The target is a DUF5655 domain-containing protein from unclassified Deltaproteobacteria, and the binder is an antibody Fv, made of a heavy-chain and a light-chain variable domain. Every structure and every effect on binding described here was computed; none was measured in a laboratory. Residues are numbered sequentially along each chain as shown, not by an antibody numbering scheme.

Target sequence: MAKAQLIYYFKDYLNDEHYVLEQKIYKVEDLDKFPDGIKYSLILFDRKSKNKVLMDNHHPKSHHVHVGDKEFEYHFTNEPKLMQDFKKFVYQYMGVKL

Starting design: VH: EVKLVESGGGLVKPGGSLKLSCAASGFTIRDYQMSWVRQTADKRLEWVASINFMGMIQYSGSVKGRFTISRDIARNILYLQMSSLRSEDTAMYYCARDEVSVLAFDHWGQGTLVTVSS VL: DVVVTQTPLSLPVSLGDQASISCRSSEVPEDFSDIIDLEWYLQKPGQSPKLLIYKVSNRAPGVPDRFSGSGSGTDFTLKISRVEAEDLGVYYCFDGNASSRKFGGGTKLEIK

Co-folded model of the target and the binder:
């Protein structure tokens, strides 16, 4: 029963299409794989350099932040904090103000 | 029953301004993405602007900087403030609803006509 | 600029015929983007457009199963297995993933 319901979606192109922003949040029923009941992918992608900031929680790795080639564990609390933290990571690592 | 009713269209000279309204009933606009889509006399459709349930806004390049989408959640009304109007803005303006699980315009109003002419 | 091209512009049919409408978008979504937001609408004379298909192949509520959508990449197709009189009108595709979000130019389905 891999039922995932999309509950948030936003996609935009920034700085004359230099960056792609895509944000997805799903509600999921599989609490063994997704204990917080959500699955998400938040990315800012530089189309020229191929650099990125990515926050996701895919199974089996749980909540992570990817910055270029580096990866960090992320302490998830709730969706509003997640979105705020994504904005901060994007600014800190790519210099883009969302 | 979901209903969308546009109003505020009319005749306006180039450079002028006009504010469109879309009264929604049968659902709460706060919970949906709301959009404006226009249709020119040659029957071509053009997406104009959207505001999602989190308040994130997008504009087409043809109207960015001239049009402002907004909403009054308490009154359940979507707005489009149009400024610096041009003849190519002449169109039937539709209000449309987009449910996030669908990502498509699942309900449309009947439209309001905007004519920009000297 | 993103261009969404529909063919044909006019499609004359007899009732009961199969009909096929093509939609081509000039832009492919990025590899990490797994949502394909390609939609089809029907506008009957004197009416607003109505949603037929969303996310390439999903029928909207109330749309008969004689309508089907398919495609991937830049090329998408709407098929009507048996055209009925109520199916006449103008069909539009919409690429919601394109950087400029564009409708196709429309295809008029009409009786021969």
């Amino acid at each position: 029963m891999a039922k995932a319901q999309l509950i948030y979606y936003f996609k935009d192109y920034l700085n004359d299409e230099h960056y792609v922003l895509e944000q997805k949040i799903y509600k999921v029923e599989d609490l063994d794989k997704f204990p917080d009941g959500i699955k998400y992918s938040l990315i800012l992608f530089d189309r020229k350099s191929k650099n990125k900031v990515l926050m996701d929680n895919h199974h089996p790795k749980s909540h992570h932040v990817h910055v270029g080639d580096k990866e960090f564990e992320y302490h998830f609390t709730n969706e509003p904090k997640l979105m705020q933290d994504f904005k901060k990571f994007v600014y800190q690592y790519m210099g883009v103000k969302l | 029953e979901v209903k969308l009713v546009e109003s505020g269209g009319g005749l306006v000279k180039p450079g002028g301004s006009l504010k469109l309204s879309c009264a929604a009933s049968g659902f709460t606009i706060r919970d949906y993405q709301m959009s404006w889509v226009r249709q020119t006399a040659d029957k071509r459709l053009e997406w104009v602007a959207s505001i999602n349930f989190m308040g994130m806004i997008q504009y087409s390049g043809s109207v960015k900087g001239r049009f402002t989408i907004s909403r009054d959640i308490a009154r359940n009304i979507l707005y489009l403030q149009m400024s610096s109007l041009r003849s190519e803005d002449t169109a039937m303006y539709y209000c449309a609803r987009d449910e996030v699980s669908v990502l498509a315009f699942d309900h449309w109003g009947q439209g309001t006509l905007v004519t920009v002419s000297s | 600029d993103v261009v969404v091209t529909q063919t044909p512009l006019s499609l004359p049919v007899s009732l009961g015929d199969q009909a096929s409408i093509s939609c081509r978008s000039s832009e492919v979504p990025e590899d990490f983007s797994d949502i394909i937001d390609l939609e089809w609408y029907l506008q009957k004379p004197g009416q607003s457009p109505k949603l037929l298909i969303y996310k390439v192949s999903n029928r909207a509520p109330g749309v008969p199963d004689r309508f089907s959508g398919s495609g991937s990449g830049t090329d998408f197709t709407l098929k009507i297995s048996r055209v009925e009189a109520e199916d006449l009108g103008v069909y539009y595709c919409f690429d919601g993933n394109a950087s400029s979000r564009k409708f196709g130019g429309g295809t008029k389905l009409e009786i021969k």

The site on the target is mostly β-strand. One stretch runs from Q5 to Y13 and is rich in greasy and aromatic side chains (L6, I7, Y8, Y9, F10) before it turns polar at K11, D12 and Y13. A second stretch, V20 to Y26, mixes greasy residues with the charged E22 and K24, and I43 and F45 add more greasy surface. The helix residues E79, M83 and K87 and the loop residues R47 and L98 complete the site.

In the starting design, the heavy chain covered the aromatic stretch. Its F53 and M54 lay against target Y8, M56 and Q58 against F10, and V100 and L103 against the residues from L6 to Y9. The light chain took the more polar side: E27 and E30 paired with target R47, D34 paired with K24, and F32 sat among V20, I43 and F45.

The first variant carried two heavy-chain mutations, D98N and A104G. It was predicted to improve binding and became the best design so far. Neither position touched the target steadily before or after the change, and the one difference nearby was a loss, as heavy-chain L103 no longer reached target L6 but kept Y9. The contacts therefore don't explain the gain.

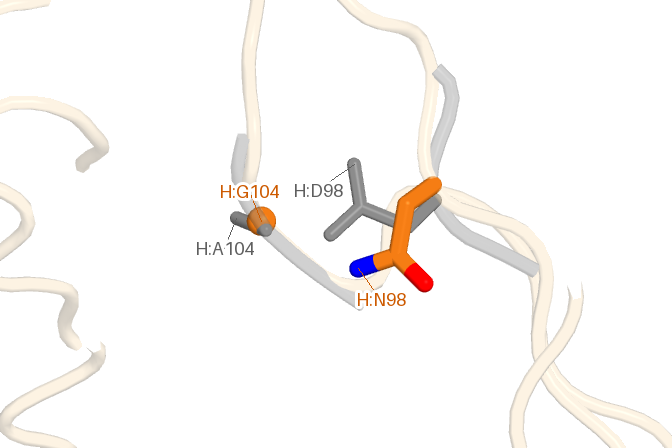
Heavy-chain D98N and A104G, with old side chains in gray and new ones in orange; target residues are blue in these views, but none lies close enough to be drawn here. Here and below, any dashes link polar atoms that lie close in one sampled model; only those that persist from model to model count as bonds in the text.

The next variant combined heavy-chain M56I with light-chain I35D, K55V and A98Q. Predicted affinity fell sharply, and the mutations were dropped. Heavy-chain M56 had rested on target F10, light-chain I35 on Y9 and K24, and light-chain A98 on K11 and Y13, while K55 only grazed L6. The model gave no trustworthy arrangement for the variant, so its new contacts are unknown. One likely contributor is I35D, which put a negative charge where a greasy side chain had lain against an aromatic ring.

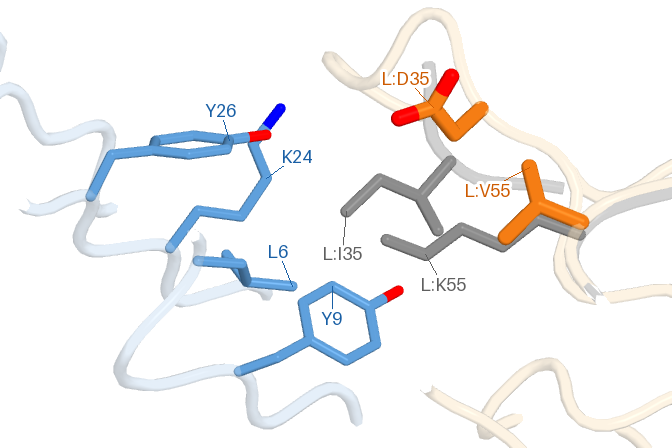
Light-chain I35D and K55V, laid onto the earlier design's pose, near target L6, Y9, K24 and Y26.

Heavy-chain L103F was then paired with light-chain S33G. This variant was predicted to impair binding severely, and the best design so far stood. L103 had been in contact with target Y9, and the S33 side chain had hydrogen bonded to K11 and E22. Again no reliable pose emerged. Glycine has no side chain with which to make those hydrogen bonds, which may account for part of the loss, but the larger ring at heavy-chain 103 changed at the same time.

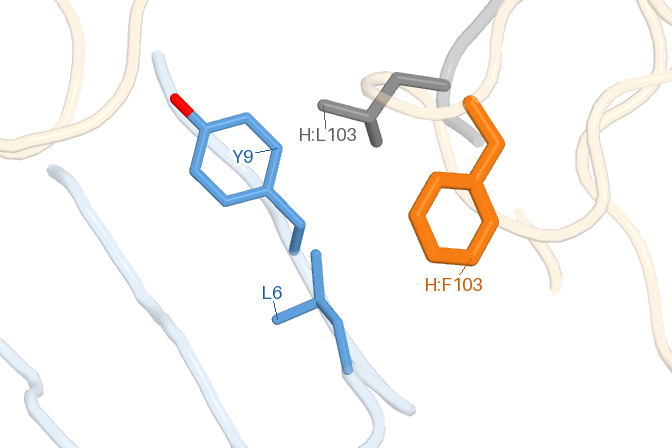
Heavy-chain L103F, laid onto the earlier design's pose, near target L6 and Y9.

Heavy-chain V100F came together with light-chain R101S. Predicted affinity dropped by a large margin, so neither mutation was kept. V100 had nestled against target L6, I7 and Y8, and the R101 side chain had hydrogen bonded to the backbone of K11. With no dependable pose for the variant, the cause stays open. Phenylalanine is much bulkier than valine, so crowding is one plausible reading.

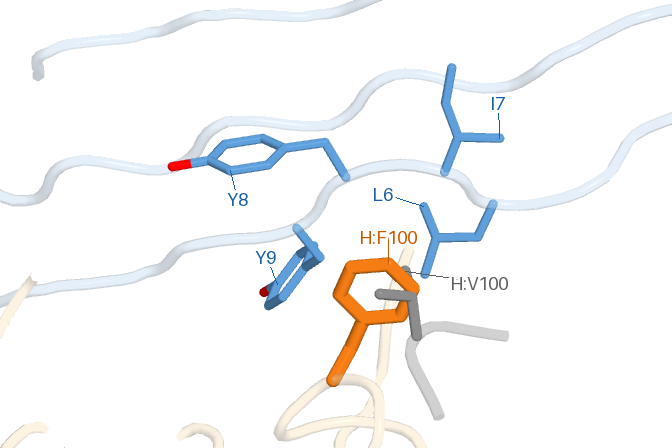
Heavy-chain V100F near target L6, I7, Y8 and Y9.

Two neighboring light-chain mutations followed, F32Y and S33R. The pair was predicted to be far weaker than the best design so far, which was retained. F32 had filled a greasy patch formed by target V20, I43 and F45, and S33 had bonded to K11 and E22. The variant's own contacts could not be modelled with confidence. Arginine brings a positive charge close to the positively charged K11, so repulsion probably contributed.

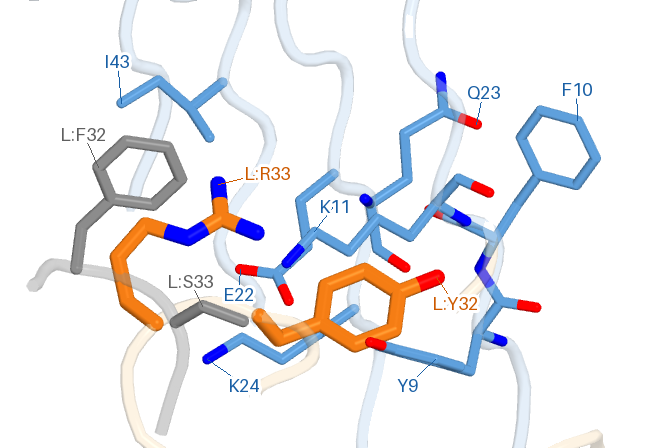
Light-chain F32Y and S33R, laid onto the earlier design's pose, near target residues including K11, E22, K24 and I43.

The same two light-chain positions changed again in a variant with F32L, S33A and R101K, along with heavy-chain L103W. It too was predicted to bind much more weakly and was set aside. Four contacts were altered at once: L103 with target Y9, F32 with V20, I43 and F45, S33 with K11 and E22, and R101 with the backbone of K11. No clear pose was found. Leucine is greasy but smaller than phenylalanine and not aromatic, so it may fill the patch around V20 less well, though nothing here separates the four effects.

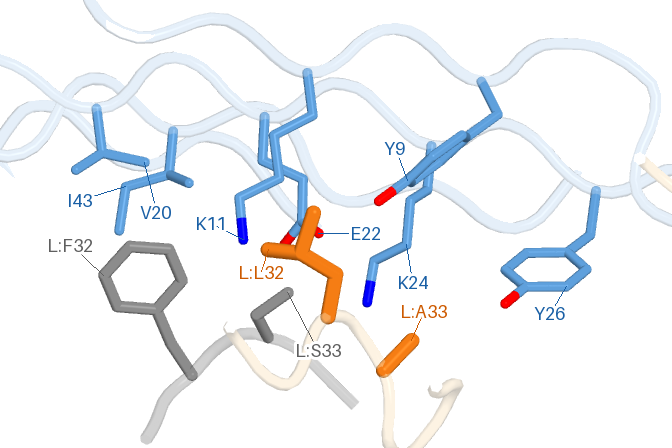
Light-chain F32L and S33A, laid onto the earlier design's pose, near target residues including K11, V20, E22 and I43.

Another fourfold variant joined heavy-chain M54V to light-chain E30D, F32I and K55I. Predicted affinity collapsed once more, and the previous design was kept. M54 had covered target Y8, F32 had held its greasy patch, and K55 had made only slight contact with L6. E30 had been the busiest of the four, with salt bridges to K11 and R47 and a hydrogen bond to Y13. Aspartate carries the same charge on a shorter side chain, so it may have fallen short of those partners, but the modelled pose was too uncertain to show this.

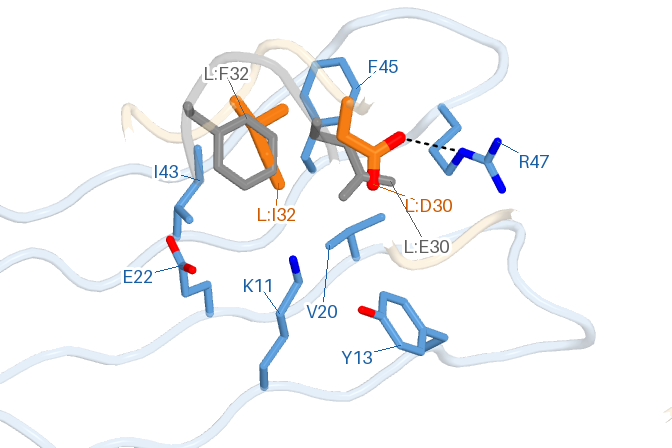
Light-chain F32I and E30D near target residues including K11, Y13, V20, F45 and R47.

Heavy-chain F53R and light-chain D37F were introduced together. This variant was predicted to improve binding and became the best design so far. F53 had only leaned on target Y8. R53 kept that contact, hydrogen bonded to the backbone of I7 and formed a salt bridge with E79. On the light chain, D37 had made no steady contact, whereas F37 lay against Y9. A positive side chain facing E79 and an aromatic one facing Y9 both suit their surroundings, but the two mutations were not tested apart.

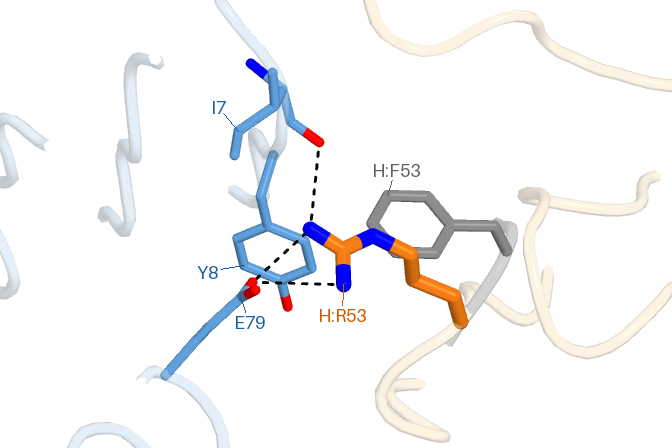
Heavy-chain F53R near target I7, Y8 and E79.

In this new background, light-chain E30D returned, now with I35L. Predicted affinity fell, plainly but not drastically, and the variant was not adopted. E30 had formed a salt bridge with target K11; D30 made only faint contact with K11 and Y13. L35 still rested on Y9, as I35 had. The shorter acid's lost salt bridge is the clearer suspect, although the neighboring D31 also lost its contacts with Y13 and V20.

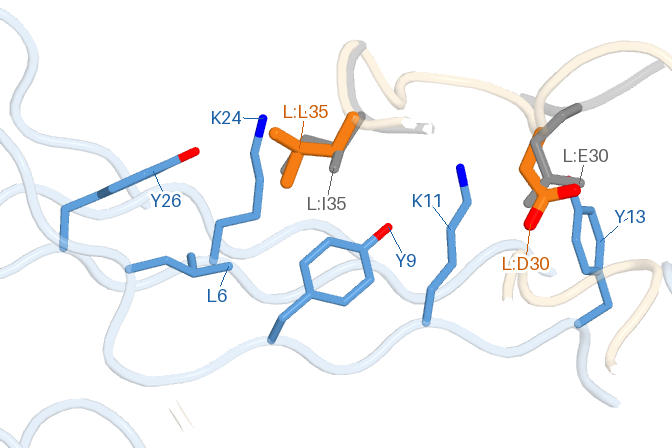
Light-chain I35L and E30D near target residues including L6, Y9, K11 and Y13.

Four light-chain mutations came next: D31N, S33P, F37I and R101Y. The combination was predicted to impair binding badly, and the best design so far was unchanged. D31 had been well engaged, with a salt bridge to target R47, hydrogen bonds to K11 and Y13, and contact with V20; N31 kept no steady contact. I37 still met Y9, and Y101 still hydrogen bonded to the backbone of K11. Asparagine has no charge to offer R47, which probably hurt. Heavy-chain R53 also lost its salt bridge with E79 in this variant.

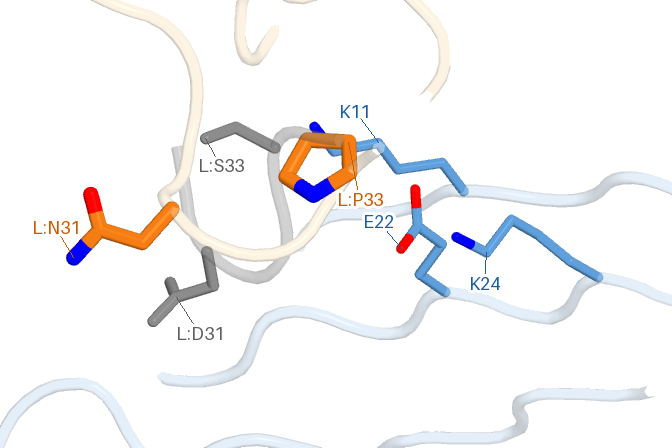
Light-chain D31N and S33P, with the old binder laid onto the new pose, near target K11, E22 and K24.

Heavy-chain M56F was then combined with light-chain D31E, A98P and S99P. Binding was predicted to improve, and this variant became the best design so far. M56 had touched only target F10, while F56 reached F10, Q23, M83 and K87. E31 kept the salt bridge with R47 and lay against F45, giving up D31's contacts with K11, Y13 and V20. P98 contacted Y9 and K11, and P99 sat against D12 and Y13, where S99 had made little contact. The large aromatic ring at heavy-chain 56 offers more greasy surface than methionine, a likely help, but the credit can't be divided among the four.

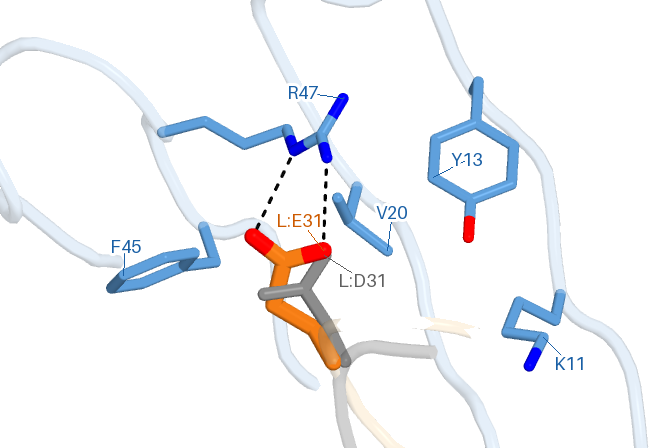
Light-chain D31E near target K11, Y13, V20, F45 and R47.

Heavy-chain Q58V and light-chain P98F were tried on that design. Predicted affinity fell steeply, and both were discarded. The Q58 side chain had hydrogen bonded to the backbone of target K11 while resting on F10; V58 stayed near F10 and met D12, but its greasy side chain cannot hydrogen bond. F98 moved away from Y9 toward D12 and Y13. The missing hydrogen bond may explain some of the drop, though hardly all of so large a one.

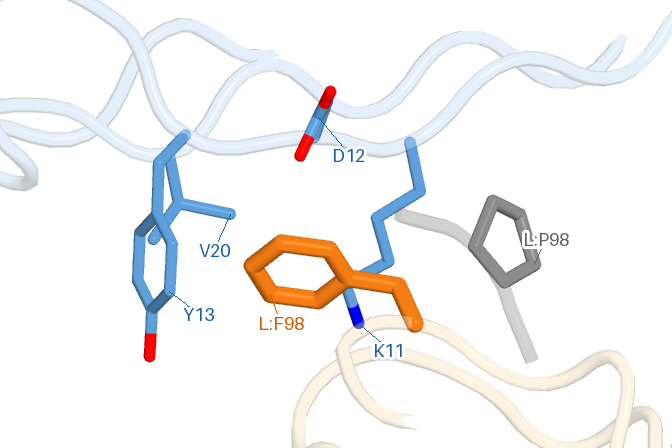
Light-chain P98F, with the old binder laid onto the new pose, near target K11, D12, Y13 and V20.

The next variant held heavy-chain R53I and F56M with light-chain E31D and P98A. It was predicted to bind far more weakly and was rejected. I53 kept target Y8 but lost the salt bridge with E79, and M56 shrank back to F10 alone. D31 turned to K11, giving up R47 and coming close to the like-charged E22, while A98 met only Y13. The whole binder also shifted on the target. Isoleucine has no charge to pair with E79, one probable cost among several.

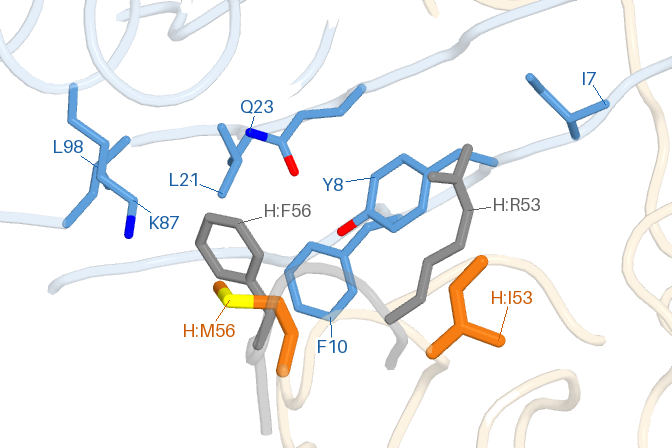
Heavy-chain F56M and R53I near target residues including Y8, F10, Q23 and K87.

Heavy-chain M54P was paired with light-chain P99L. The prediction was again much poorer, and the best design so far remained in place. M54 had bridged target Y8 and M83; P54 kept Y8 only. L99 held on to Y13 but exchanged D12 for E17. Proline is shorter than methionine, which fits the loss of M83, yet these modest changes don't fully explain the size of the fall.

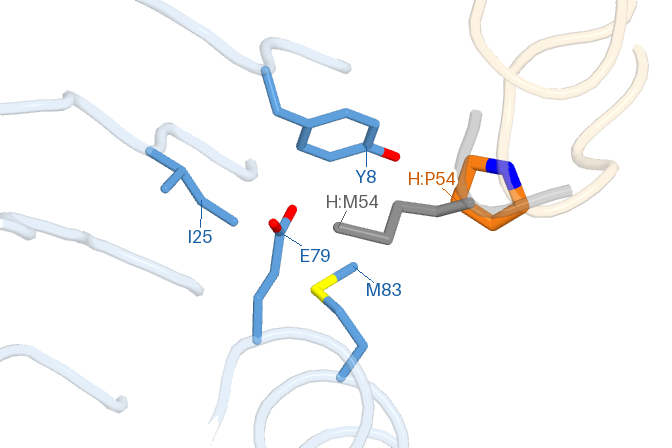
Heavy-chain M54P near target Y8, I25, E79 and M83.

Heavy-chain V100Q and light-chain I35G made up the following variant. Predicted affinity was essentially unchanged, and with no gain to carry forward, the earlier design was kept. V100 had rested on target I7, which Q100 only brushed, and G35 lost I35's contact with Y9. The binder shifted, and light-chain E30 lost its salt bridge with R47, while heavy-chain F56, Q58 and V102 gained contacts with L21, D12 and Y8. Those gains may have offset the losses.

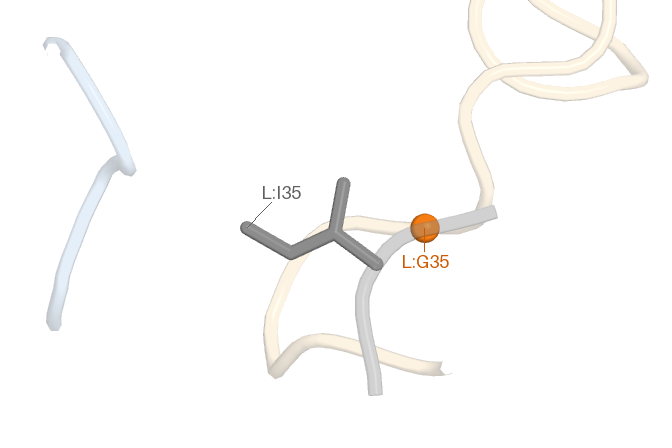
Light-chain I35G, with the old binder laid onto the new pose; no target residue lies close enough to be drawn.

Heavy-chain M54R and light-chain F32Q were combined next. The variant was predicted to be far weaker, and it went no further. R54 looked favorable by itself, keeping target Y8 and M83 and adding a salt bridge with E79. Q32, however, lost all of F32's contacts with V20, E22, I43 and F45, and its backbone hydrogen bond moved from K11 to K24. A polar side chain suits that greasy patch poorly, which probably outweighed the new salt bridge.

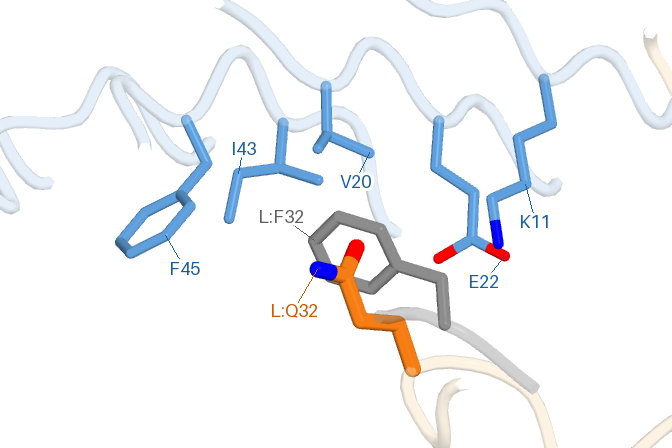
Light-chain F32Q near target K11, V20, E22, I43 and F45.

Two heavy-chain mutations, R53T and F56M, were then made without any light-chain change. Predicted affinity declined clearly, though less than in the severest cases, and the variant was not kept. T53 scarcely met target Y8 and had no salt bridge with E79, and M56 again touched only F10, losing Q23, M83 and K87. Threonine's small, uncharged side chain can't replace arginine's pairing with E79. Either mutation could be responsible, or both.

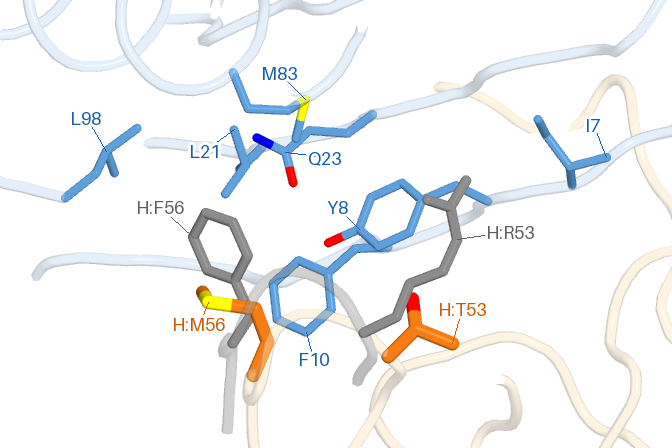
Heavy-chain F56M and R53T near target residues including Y8, F10, Q23 and M83.

Another variant brought together heavy-chain N52A and R53Q with light-chain F32L and D34E. It was predicted to impair binding strongly, and the best design so far was left as it was. A52 lost N52's hydrogen bond to target Y8. Q53 bonded to the backbone of I7 but had no salt bridge with E79. L32 kept V20, E22 and I43 but not F45, and E34 lost the salt bridge D34 had made with K24. Two charge pairings vanished together, a reasonable though partial explanation.

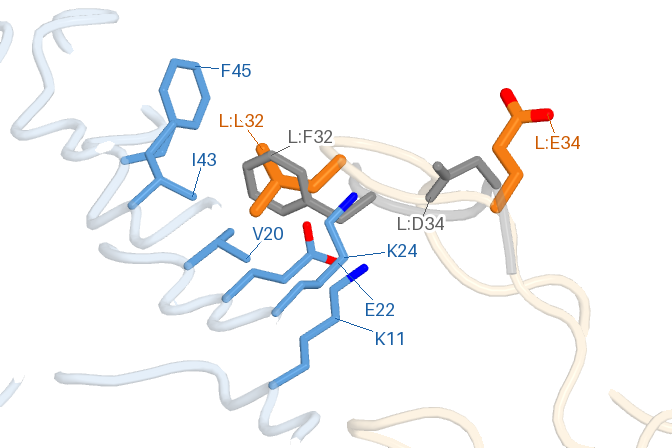
Light-chain F32L and D34E near target residues including V20, E22, K24 and F45.

The best design overall was therefore the variant that introduced heavy-chain M56F with light-chain D31E, A98P and S99P. It also carries heavy-chain D98N, A104G and F53R and light-chain D37F, and its predicted affinity is far higher than that of the starting design.

Best design: VH: EVKLVESGGGLVKPGGSLKLSCAASGFTIRDYQMSWVRQTADKRLEWVASINRMGFIQYSGSVKGRFTISRDIARNILYLQMSSLRSEDTAMYYCARNEVSVLGFDHWGQGTLVTVSS VL: DVVVTQTPLSLPVSLGDQASISCRSSEVPEEFSDIIFLEWYLQKPGQSPKLLIYKVSNRAPGVPDRFSGSGSGTDFTLKISRVEAEDLGVYYCFDGNPPSRKFGGGTKLEIK

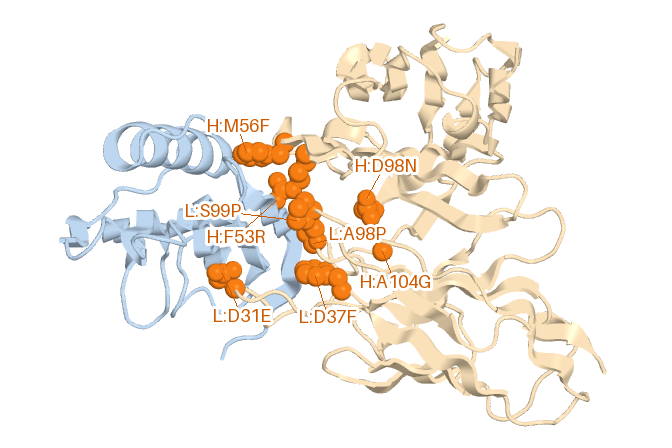
The whole complex of the best design, with the target pale blue, the binder pale orange and the side chains that differ from the start shown as orange spheres.

Taken together, the predictions favor a binder whose heavy chain covers the aromatic strand and whose light chain pairs with the charges beside it. At heavy-chain 53 they favor arginine, which can meet both target Y8 and E79; isoleucine, threonine and glutamine all appeared in weaker variants. At heavy-chain 56 they favor a large aromatic side chain over F10, Q23, M83 and K87, since both returns to methionine accompanied losses, each time with arginine 53 also replaced. Methionine at heavy-chain 54 and glutamine at 58 are best left alone on present evidence.

On the light chain, phenylalanine 32 looks like the anchor in the patch of V20, I43 and F45. Tyrosine, leucine, isoleucine and glutamine there all came with large predicted losses, though never as single mutations. Acidic side chains suit the area around K11, K24 and R47: glutamate at 30 and 31, and aspartate at 34. Length seems to matter as well as charge, because the swapped acid did worse at each of these positions, always in company with other mutations. Prolines at 98 and 99 belong to the best design, but their separate value is unknown.

Some positions look more forgiving. Light-chain 35 tolerated glycine when heavy-chain V100Q was also present, so its contact with Y9 may be dispensable, although the variant with aspartate there fared badly. The predictions advise against placing polar side chains in the greasy patch, removing the acids that face the target's lysines and R47, or enlarging heavy-chain V100 or L103 to bulky aromatics. Because nearly every variant changed several residues at once, these are leanings to be tested one mutation at a time.